Student: The target is an NADP-binding protein from Dacryopinax primogenitus, and the site features an arginine near the end of a helix, beside a hydrophobic patch. The target sequence is MSEAQVWLVTGANSGFGKLMIELVLRRGGKCVATSIDPSALKPLEEAYRGSLLNLYLDVNNESEILAAFSEARETFGRVDVVFNNAGLLLRGVVESVPEATARKVFDVNFWGSTNVTKEAVRFFREVNGPKRGGKMVVVSSSSGIVAGPLFAHYAASKQAVEAVTVGMSKELKPEWNIQALSLSSHKNTCSTL

The starting antibody Fv, heavy and light, is VH: EVQLQQFGAELVKPGASVKISCKASGYEFILYVMDWVKQSHGKSLEWIGDIFALVGWTVYNQKFKGKATLTVDKSSSTAYMELRSLTSEDTAIYYCARQYFFVSDHWGQGTSVTVSS VL: DIVMTQSPSSLSVSAGEKVTMSCKSSQSLDSVLYDDYSVAWYQQKPGQPPKLLISGASNRASGVPDRFTGSGSGTDFTLTISSVQAEDLAVYYCQNSYKTPYTFGAGTKLELK

Structure prediction before any mutation:
């Protein structure tokens, strides 16, 4: 390992997000952990002083997205991997789920994720530069989930973000040195550049 | 259902190299570290090293630096270990295993490498 | 490197008996961050790959029967089988999961009388 990589992770307070933070830190990488509950990572902050930046981020708030990337630049000077993981699970019968609740799921899973992706691409192009570029990984937990009882809105939101991710990956220019990866349980691999 | 497919046997001559494979299915291959473990007949397990497929990070047990090389093919979800300059001491079963929270939670069936003199 | 020392090397017991086996590390594996990752225990039956039983010294893996209990901290770790069954005949390995290299103990072989 000749060079430490910097990861920015959304939804870092639990689940795959927290696991990824722990994995990266133990392997000598650096992390910008972002979540709506930074307290979940407090034990790691002291042990990984200088390698972990732990921030509050609601992905629905575009100014907080910009601030998180700005703090990443000020602290580490680069971001090599953006692990776009934040999401809300919604369980409910379609006829009974309040529209506001369903819209909130889309606000987080689709719009929040899309806005993080857009800022990640800008950061890779303008801060990292084309020689470094970057990797953006969008987590879709539901490609194997058929629209079954109780999960229709959640599944729809994840399919929407997967479609945008695939579309955006095809718009990336080769000289930007950016890889956009979409994780799908059906494919056993990420969607390619 | 996590599966790690290894092929059962390789017979090789001293001084040669062998490259053994581990094809993963049933999970997000690139998100997990893959361990490689050696077991000589009648002996304990030896951790060789691991590889994190997403970024190609490798960590080796110092004992196996220069002996083993770990790689992945992301498009086929396959991990590889190449062993070089084989001697009779390399005769063993070699396992791949998926690492989850730093423990090996699923294991391949192993590839038996026999170095004939 | 962290050395993991297992004892005894073998045990011979009757079905239904309680069994305890020991794993000692050459340095403390206590961490405020990684207590769940400090020690793992594996079962290996003849002709099979190892199977994870315990992570983090005491957390049973999915599908592992309640009769398997892991405990310990610092340098001293224990695997207990409260009532041995015929299918428990295997070699049991502990592993340092705290820092690389992730070294294994030499194993404890469990035999039924």
């Amino acid at each position: 390992m000749s060079e430490a990589q910097v990861w920015l992770v959304t939804g870092a307070n639990s689940g795959f997000g927290k696991l990824m933070i722990e994995l990266v830190l133990r392997r000598g990488g650096k992390c910008v952990a972002t979540s709506i509950d930074p307290s979940a990572l407090k034990p790691l902050e002291e042990a990984y002083r200088g390698s972990l930046l732990n921030l509050y981020l609601d992905v629905n708030n575009e100014s907080e997205i910009l601030a998180a990337f700005s703090e990443a630049r000020e602290t580490f000077g680069r971001v090599d991997v953006v692990f776009n993981n934040a999401g809300l699970l919604l369980r409910g019968v379609v006829e009974s789920v309040p529209e506001a609740t369903a819209r909130k799921v889309f606000d987080v899973n689709f719009w929040g994720s899309t806005n993080v992706t857009k800022e990640a691409v800008r950061f890779f192009r303008e801060v990292n530069g084309p020689k470094r570029g970057g990797k953006m990984v969008v987590v879709s937990s539901s490609s194997g989930i058929v629209a079954g009882p109780l999960f229709a809105h959640y599944a729809a939101s994840k399919q929407a973000v997967e479609a945008v991710t695939v579309g955006m990956s095809k718009e990336l220019k080769p000289e930007w040195n950016i890889q956009a990866l979409s994780l799908s349980s059906h494919k056993n691999t990420c969607s390619t550049l | 259902e996590v599966q790690l497919q290894q092929f059962g046997a390789e017979l090789v001559k001293p001084g040669a190299s062998v490259k053994i494979s581990c094809k993963a299915s049933g999970y997000e291959f690139i998100l997990y570290v893959m361990d490689w473990v050696k077991q000589s007949h009648g002996k304990s397990l030896e951790w060789i090293g691991d590889i994190f497929a997403l970024v190609g990070w490798t960590v080796y047990n110092q004992k196996f630096k220069g002996k083993a090389t770990l790689t992945v093919d992301k498009s086929s979800s396959t991990a590889y270990m190449e062993l070089r300059s084989l001697t009779s001491e390399d005769t063993a079963i070699y396992y791949c295993a998926r690492q989850y929270f730093f423990v090996s939670d699923h294991w391949g069936q192993g590839t038996s490498v026999t170095v004939s003199s | 490197d962290i050395v993991m020392t297992q004892s005894p090397s073998s045990l011979s017991v009757s079905a239904g008996e309680k069994v305890t086996m020991s794993c000692k590390s050459s340095q403390s594996l206590d961490s405020v961050l990684y207590d769940d990752y400090s020690v793992a225990w594996y079962q290996q039956k003849p002709g099979q790959p190892p199977k994870l039983l315990i992570s983090g010294a005491s957390n049973r893996a999915s599908g592992v029967p309640d009769r398997f209990t892991g405990s310990g901290s610092g340098t001293d770790f224990t695997l207990t089988i409260s009532s041995v069954q015929a299918e428990d005949l295997a070699v049991y390995y502990c592993q340092n999961s705290y820092k690389t290299p992730y070294t294994f103990g030499a194993g404890t072989k469990l035999e039924l009388k």

How do they meet?

Tutor: That arginine, Arg27, forms a salt bridge with heavy Asp50. Heavy loops cover Leu19, Met20, Leu23 and Val24 on the same helix and Trp7 on a strand, while light loops reach Arg26 and Tyr48. Every structure and outcome here is computed, with no experimental check. Binder residues are labelled heavy or light and numbered sequentially along each chain, and unlabelled residues are the target's. Each candidate is compared with the template, the best design so far.

Student: Is tyrosine in place of heavy Val33 an upgrade?

Tutor: No, it is predicted to be a large downgrade. This CDR-H1 valine sits against Leu23 and Arg27, and with tyrosine no reliable binding arrangement emerges. The ring may be too bulky for the space.

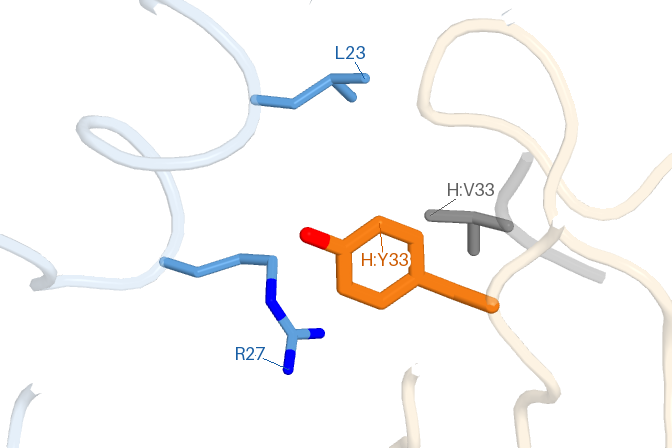
Tyrosine in place of heavy Val33 near Leu23 and Arg27, with the old side chain gray, the new one orange and target residues blue. Here and below, any dashes link polar atoms that lie close in one sampled model; the text follows the consensus of the predictions, so the two can differ.

Student: What is the expected effect of methionine in place of heavy Asp50?

Tutor: It is expected to diminish binding sharply. Neutral methionine cannot make the salt bridge from CDR-H2 to Arg27, and the binder's placement becomes uncertain.

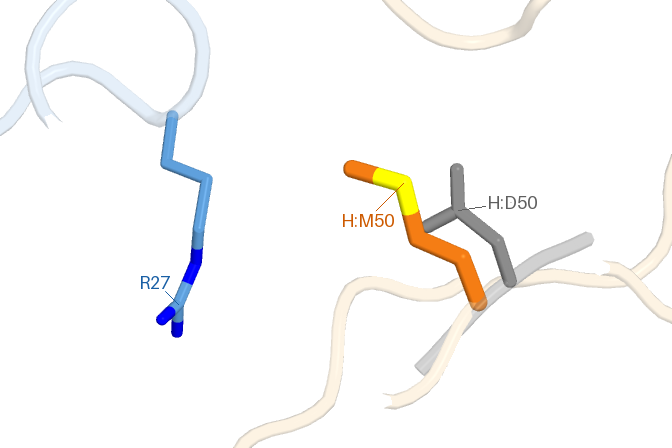
Methionine in place of heavy Asp50, with Arg27.

Student: Does leucine in place of heavy Asp50 enhance affinity over the template?

Tutor: No, predicted affinity is diminished, though less severely than with methionine. Again the complex is poorly defined. Leucine resembles aspartate in shape but lacks its charge, suggesting that shape alone does not satisfy Arg27.

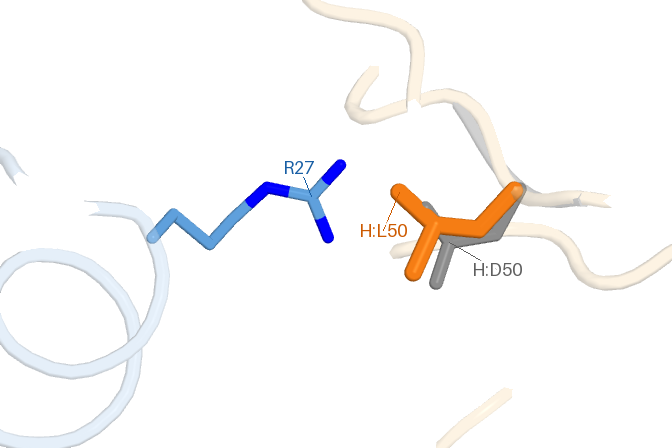
Leucine in place of heavy Asp50, laid onto the template's pose beside Arg27.

Student: With leucine in place of heavy Val55, does the binder hold on any differently?

Tutor: Yes, it is predicted to lose some hold. The valine, in CDR-H2, rests on Trp7. Leucine is also hydrophobic but longer and branched differently, so it may fit poorly, though the pose is too uncertain to tell.

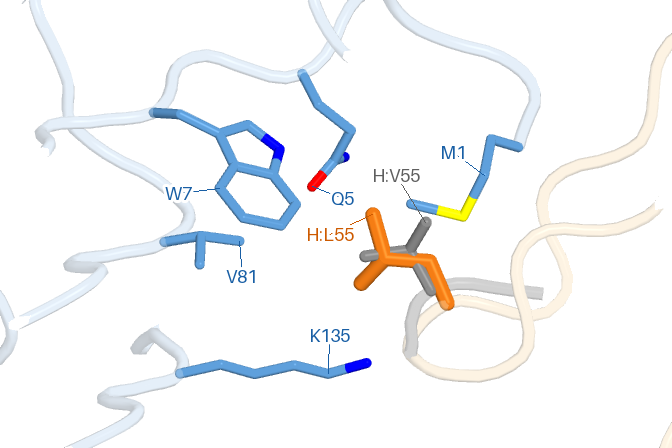
Leucine in place of heavy Val55, near Gln5, Trp7, Val81 and Lys135.

Student: Is proline in place of heavy Asp50 better, worse or the same?

Tutor: Far worse, by prediction, with no dependable pose. Proline may strain the backbone, but the likely common cause for all three replacements is losing the charge that pairs with Arg27.

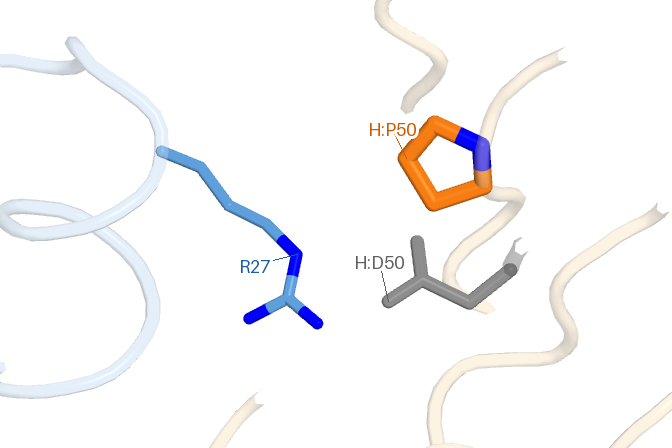
Proline in place of heavy Asp50, with Arg27.

Student: Does lysine in place of light Ser97 weaken or strengthen binding?

Tutor: It strengthens predicted binding, and this candidate becomes the template. The CDR-L3 serine makes a backbone hydrogen bond to Arg26, whereas lysine has no persistent contact. The binder shifts, heavy Trp57 gains a backbone hydrogen bond to Arg27, and light Tyr34 stops resting on Tyr48. The benefit may be indirect.

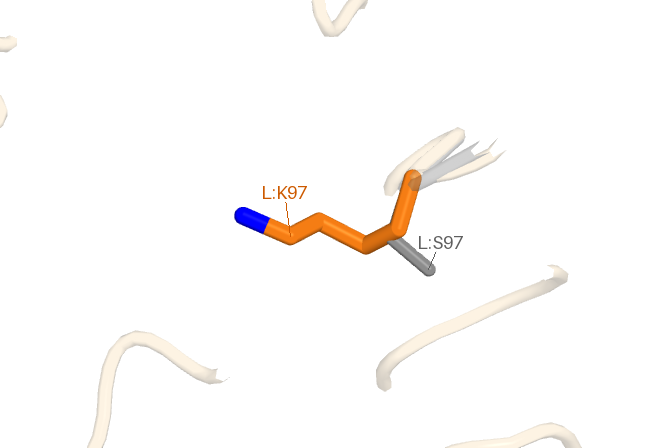
Lysine in place of light Ser97, with the old binder laid onto the new pose and no target residue close enough to draw.

Student: Is isoleucine in place of heavy Thr58 an upgrade?

Tutor: Yes, a predicted upgrade, and it joins light Lys97 in the template. The CDR-H2 threonine only grazes Met1 and Arg27, and isoleucine makes no lasting contact. As the pose moves, heavy Val55 trades Lys135 for Gln5, and heavy Trp57 loses its new hydrogen bond. These contacts do not explain the gain.

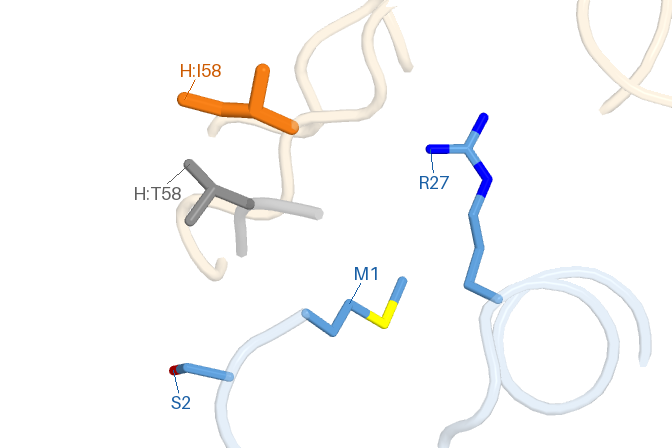
Isoleucine in place of heavy Thr58, near Met1, Ser2 and Arg27.

Student: What should we expect from aspartate in place of light Tyr37?

Tutor: Essentially no effect on binding is expected, so the template stands. The CDR-L1 tyrosine has no regular partner, while aspartate forms a salt bridge with Arg26, and heavy Tyr100 gains contact with Leu19. However, the backbone hydrogen bonds that light Lys97 and Tyr98 make to Arg26 in the current template disappear, so gains and losses may cancel.

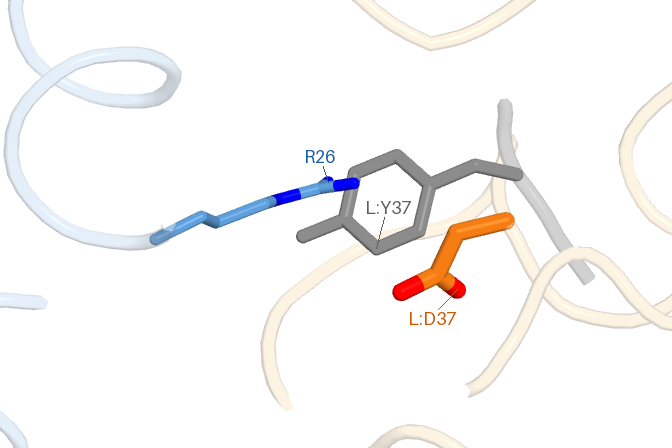
Aspartate in place of light Tyr37, with Arg26.

Student: Does threonine in place of heavy Val55 enhance affinity?

Tutor: No, computed affinity is diminished. Valine touches Gln5 and Trp7, while threonine touches Trp7 and Val81 and makes a backbone hydrogen bond to Lys135. In the shifted pose, heavy Leu54 leaves Trp7 and heavy Phe101 leaves Met20. Taken with the leucine candidate, this suggests the position prefers a side chain both small and nonpolar.

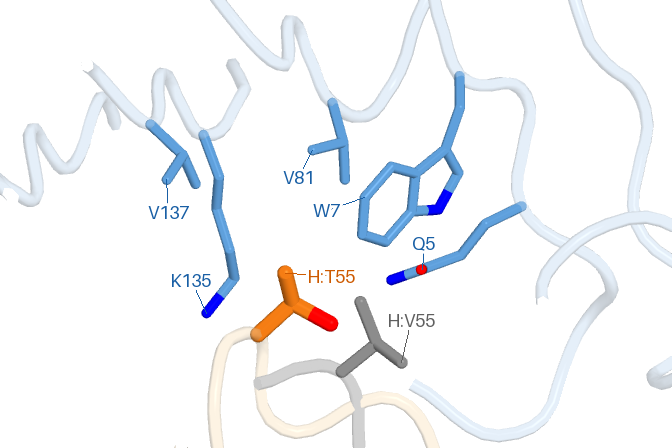
Threonine in place of heavy Val55, among Gln5, Trp7, Val81, Lys135 and Val137.

Student: With methionine in place of heavy Leu54, does the hold change?

Tutor: Not really, the modelled hold is about the same, and the mutation is not kept. This CDR-H2 leucine lies against Trp7 and Lys135, while methionine reaches Phe83, Val137 and Leu183 as the binder shifts. One set of nonpolar contacts seems to substitute for another.

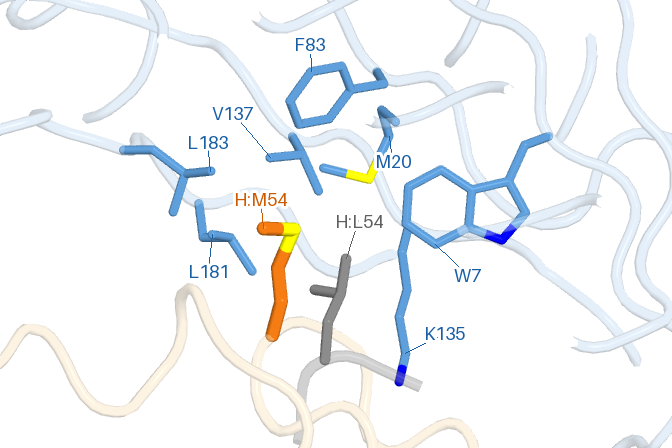
Methionine in place of heavy Leu54, among Trp7, Phe83, Lys135, Val137 and Leu183.

Student: Is threonine in place of heavy Tyr32 better, worse or the same?

Tutor: Worse, in the predictions. The CDR-H1 tyrosine leans on Phe16, and threonine keeps no stable contact, probably because it is too short. The binder also moves, drawing heavy Val33 off Arg27 and heavy Leu54 off Trp7.

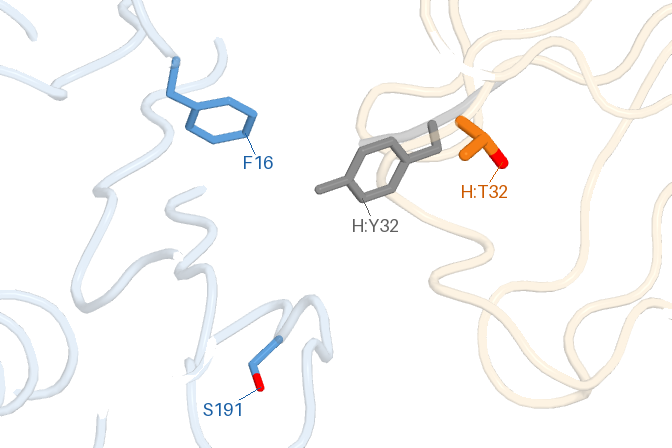
Threonine in place of heavy Tyr32, near Phe16 and Ser191.

Student: Does aspartate in place of heavy Phe101 weaken or strengthen binding?

Tutor: It greatly weakens predicted binding. This CDR-H3 ring nestles among Phe16, Leu19, Met20 and Leu23. Aspartate holds none of them, and the pose shifts. A small charged group is presumably ill suited to such an oily surface, where burial would cost it its surrounding water.

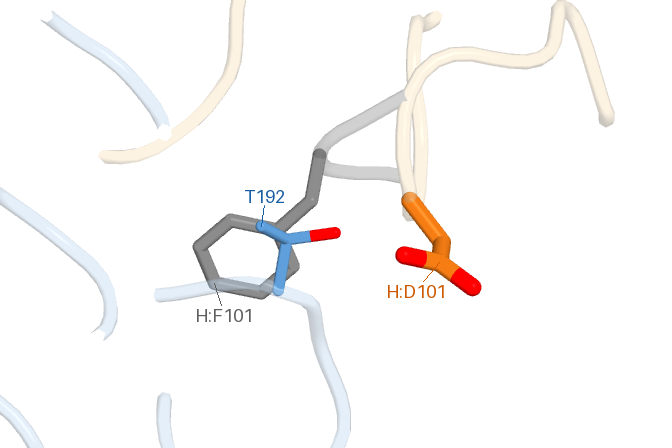
Aspartate in place of heavy Phe101, with the old binder laid onto the new pose and Thr192 drawn.

Student: Is phenylalanine in place of heavy Trp57 an upgrade?

Tutor: No, it is a large predicted downgrade. The CDR-H2 tryptophan spans Trp7, Val24, Arg27 and Gly29. Phenylalanine keeps all but Trp7, and adds Gln5 and a backbone hydrogen bond to Arg27. With the binder repositioned, heavy Leu54 also loses Trp7 and heavy Phe101 loses Phe16. The larger ring may be needed to bridge helix and strand.

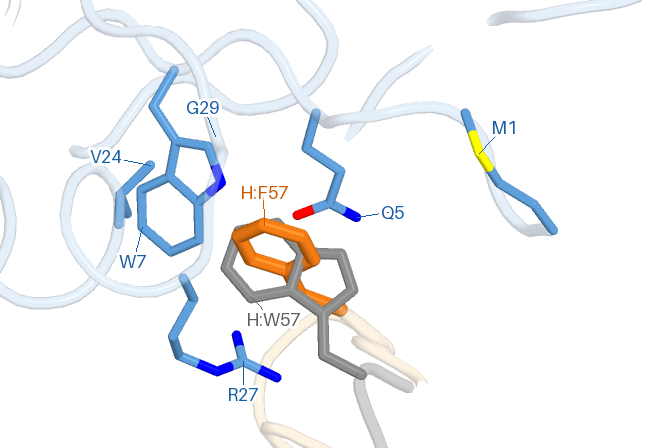
Phenylalanine in place of heavy Trp57, among Gln5, Trp7, Val24, Arg27 and Gly29.

Student: What is the expected effect of glutamine in place of heavy Leu31?

Tutor: No real effect is expected, and the template stays. The CDR-H1 leucine contacts Val137 and Leu183. In a shifted pose, glutamine keeps Leu183 and hydrogen bonds to the backbone of Ser184, perhaps making up for the lost Val137 contact.

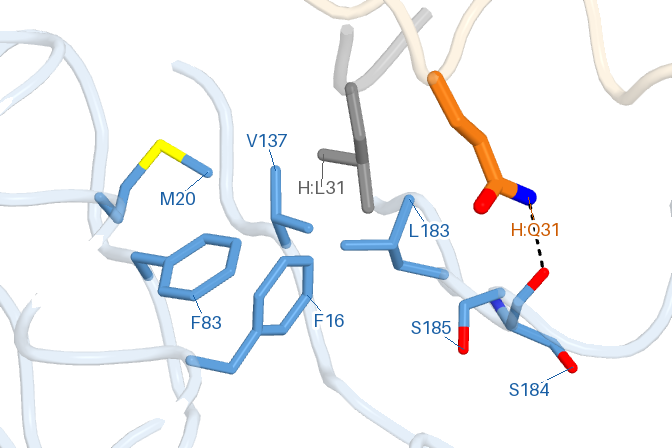
Glutamine in place of heavy Leu31, near Val137, Leu183 and Ser184.

Student: Does alanine in place of heavy Tyr100 enhance affinity?

Tutor: No, modelled affinity is diminished. The CDR-H3 tyrosine touches Thr192, while alanine makes no consistent contact and the binder moves. The ring may contribute through that contact or by supporting its loop.

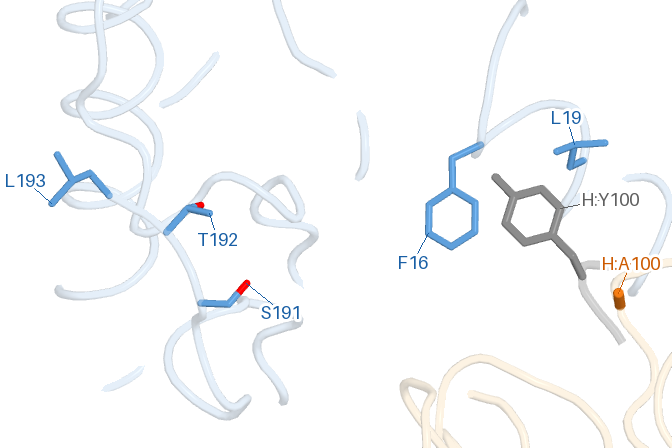
Alanine in place of heavy Tyr100, near Phe16, Leu19 and Thr192.

Student: With isoleucine in place of heavy Leu31, does the binder hold on differently?

Tutor: Yes, it is predicted to hold on better, and the mutation is carried forward. Isoleucine keeps Leu183 and exchanges Val137 for Phe16. Elsewhere, heavy Glu28 gains a hydrogen bond to the Ser184 backbone, light Leu33 meets Tyr48, and light Tyr34 leaves Glu22. Since polar glutamine matches leucine here, the gain probably reflects isoleucine's shape more than its hydrophobicity.

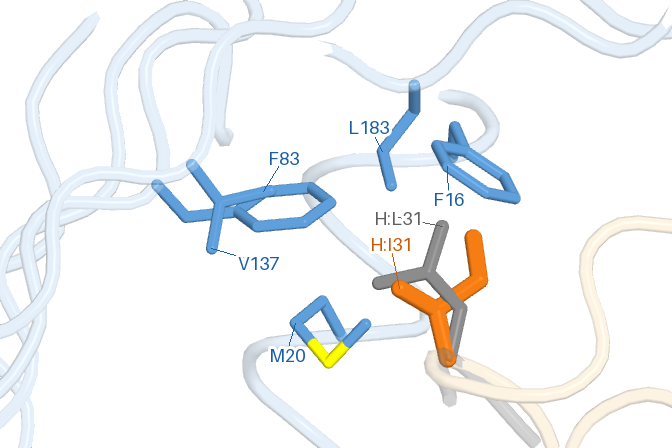
Isoleucine in place of heavy Leu31, near Phe16, Val137 and Leu183.

Student: Which design is best overall?

Tutor: The one with lysine in place of light Ser97, isoleucine in place of heavy Thr58 and isoleucine in place of heavy Leu31. It is predicted to bind far better than the start, with a confidently modelled interface. Its sequence is VH: EVQLQQFGAELVKPGASVKISCKASGYEFIIYVMDWVKQSHGKSLEWIGDIFALVGWIVYNQKFKGKATLTVDKSSSTAYMELRSLTSEDTAIYYCARQYFFVSDHWGQGTSVTVSS VL: DIVMTQSPSSLSVSAGEKVTMSCKSSQSLDSVLYDDYSVAWYQQKPGQPPKLLISGASNRASGVPDRFTGSGSGTDFTLTISSVQAEDLAVYYCQNKYKTPYTFGAGTKLELK

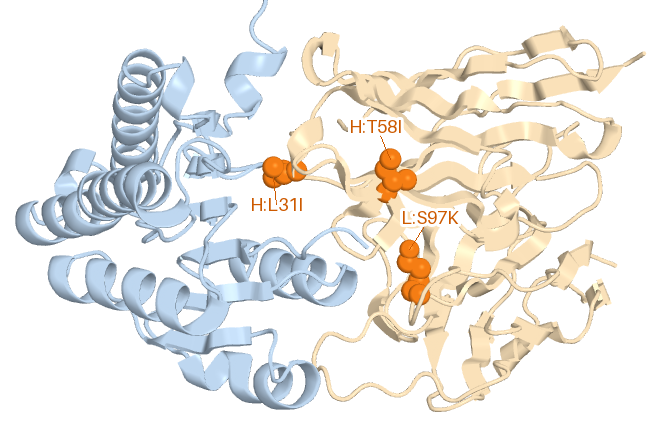
The final complex, with the target pale blue, the binder pale orange and side chains that differ from the start as orange spheres.

Student: So what does this target want from a binder?

Tutor: The predictions favor nonpolar cover for its helix and strands, with acidic partners for its arginines. Heavy Asp50 pairs with Arg27, heavy Phe101 covers the patch from Phe16 to Leu23, and heavy Trp57 links Trp7 to Val24 and Arg27. Around them, the favored choices are small nonpolar valines at heavy 33 and 55, tyrosines at heavy 32 and 100, isoleucine at heavy 31, and leucine or methionine at heavy 54.

In the final model, heavy Phe52 and Phe102 also flank Leu23, light Asp36 pairs with Arg26 and light Asp35 with Lys18, though no candidate tests these positions. Light Lys97 and heavy Ile58 are favored too, apparently for indirect reasons.

The predictions argue against removing the charge at heavy 50, putting an acid at heavy 101, shrinking the aromatics at heavy 32, 57 or 100, enlarging either valine, or making heavy 55 polar. They also suggest that a new salt bridge or hydrogen bond offers little when existing contacts are lost along with it.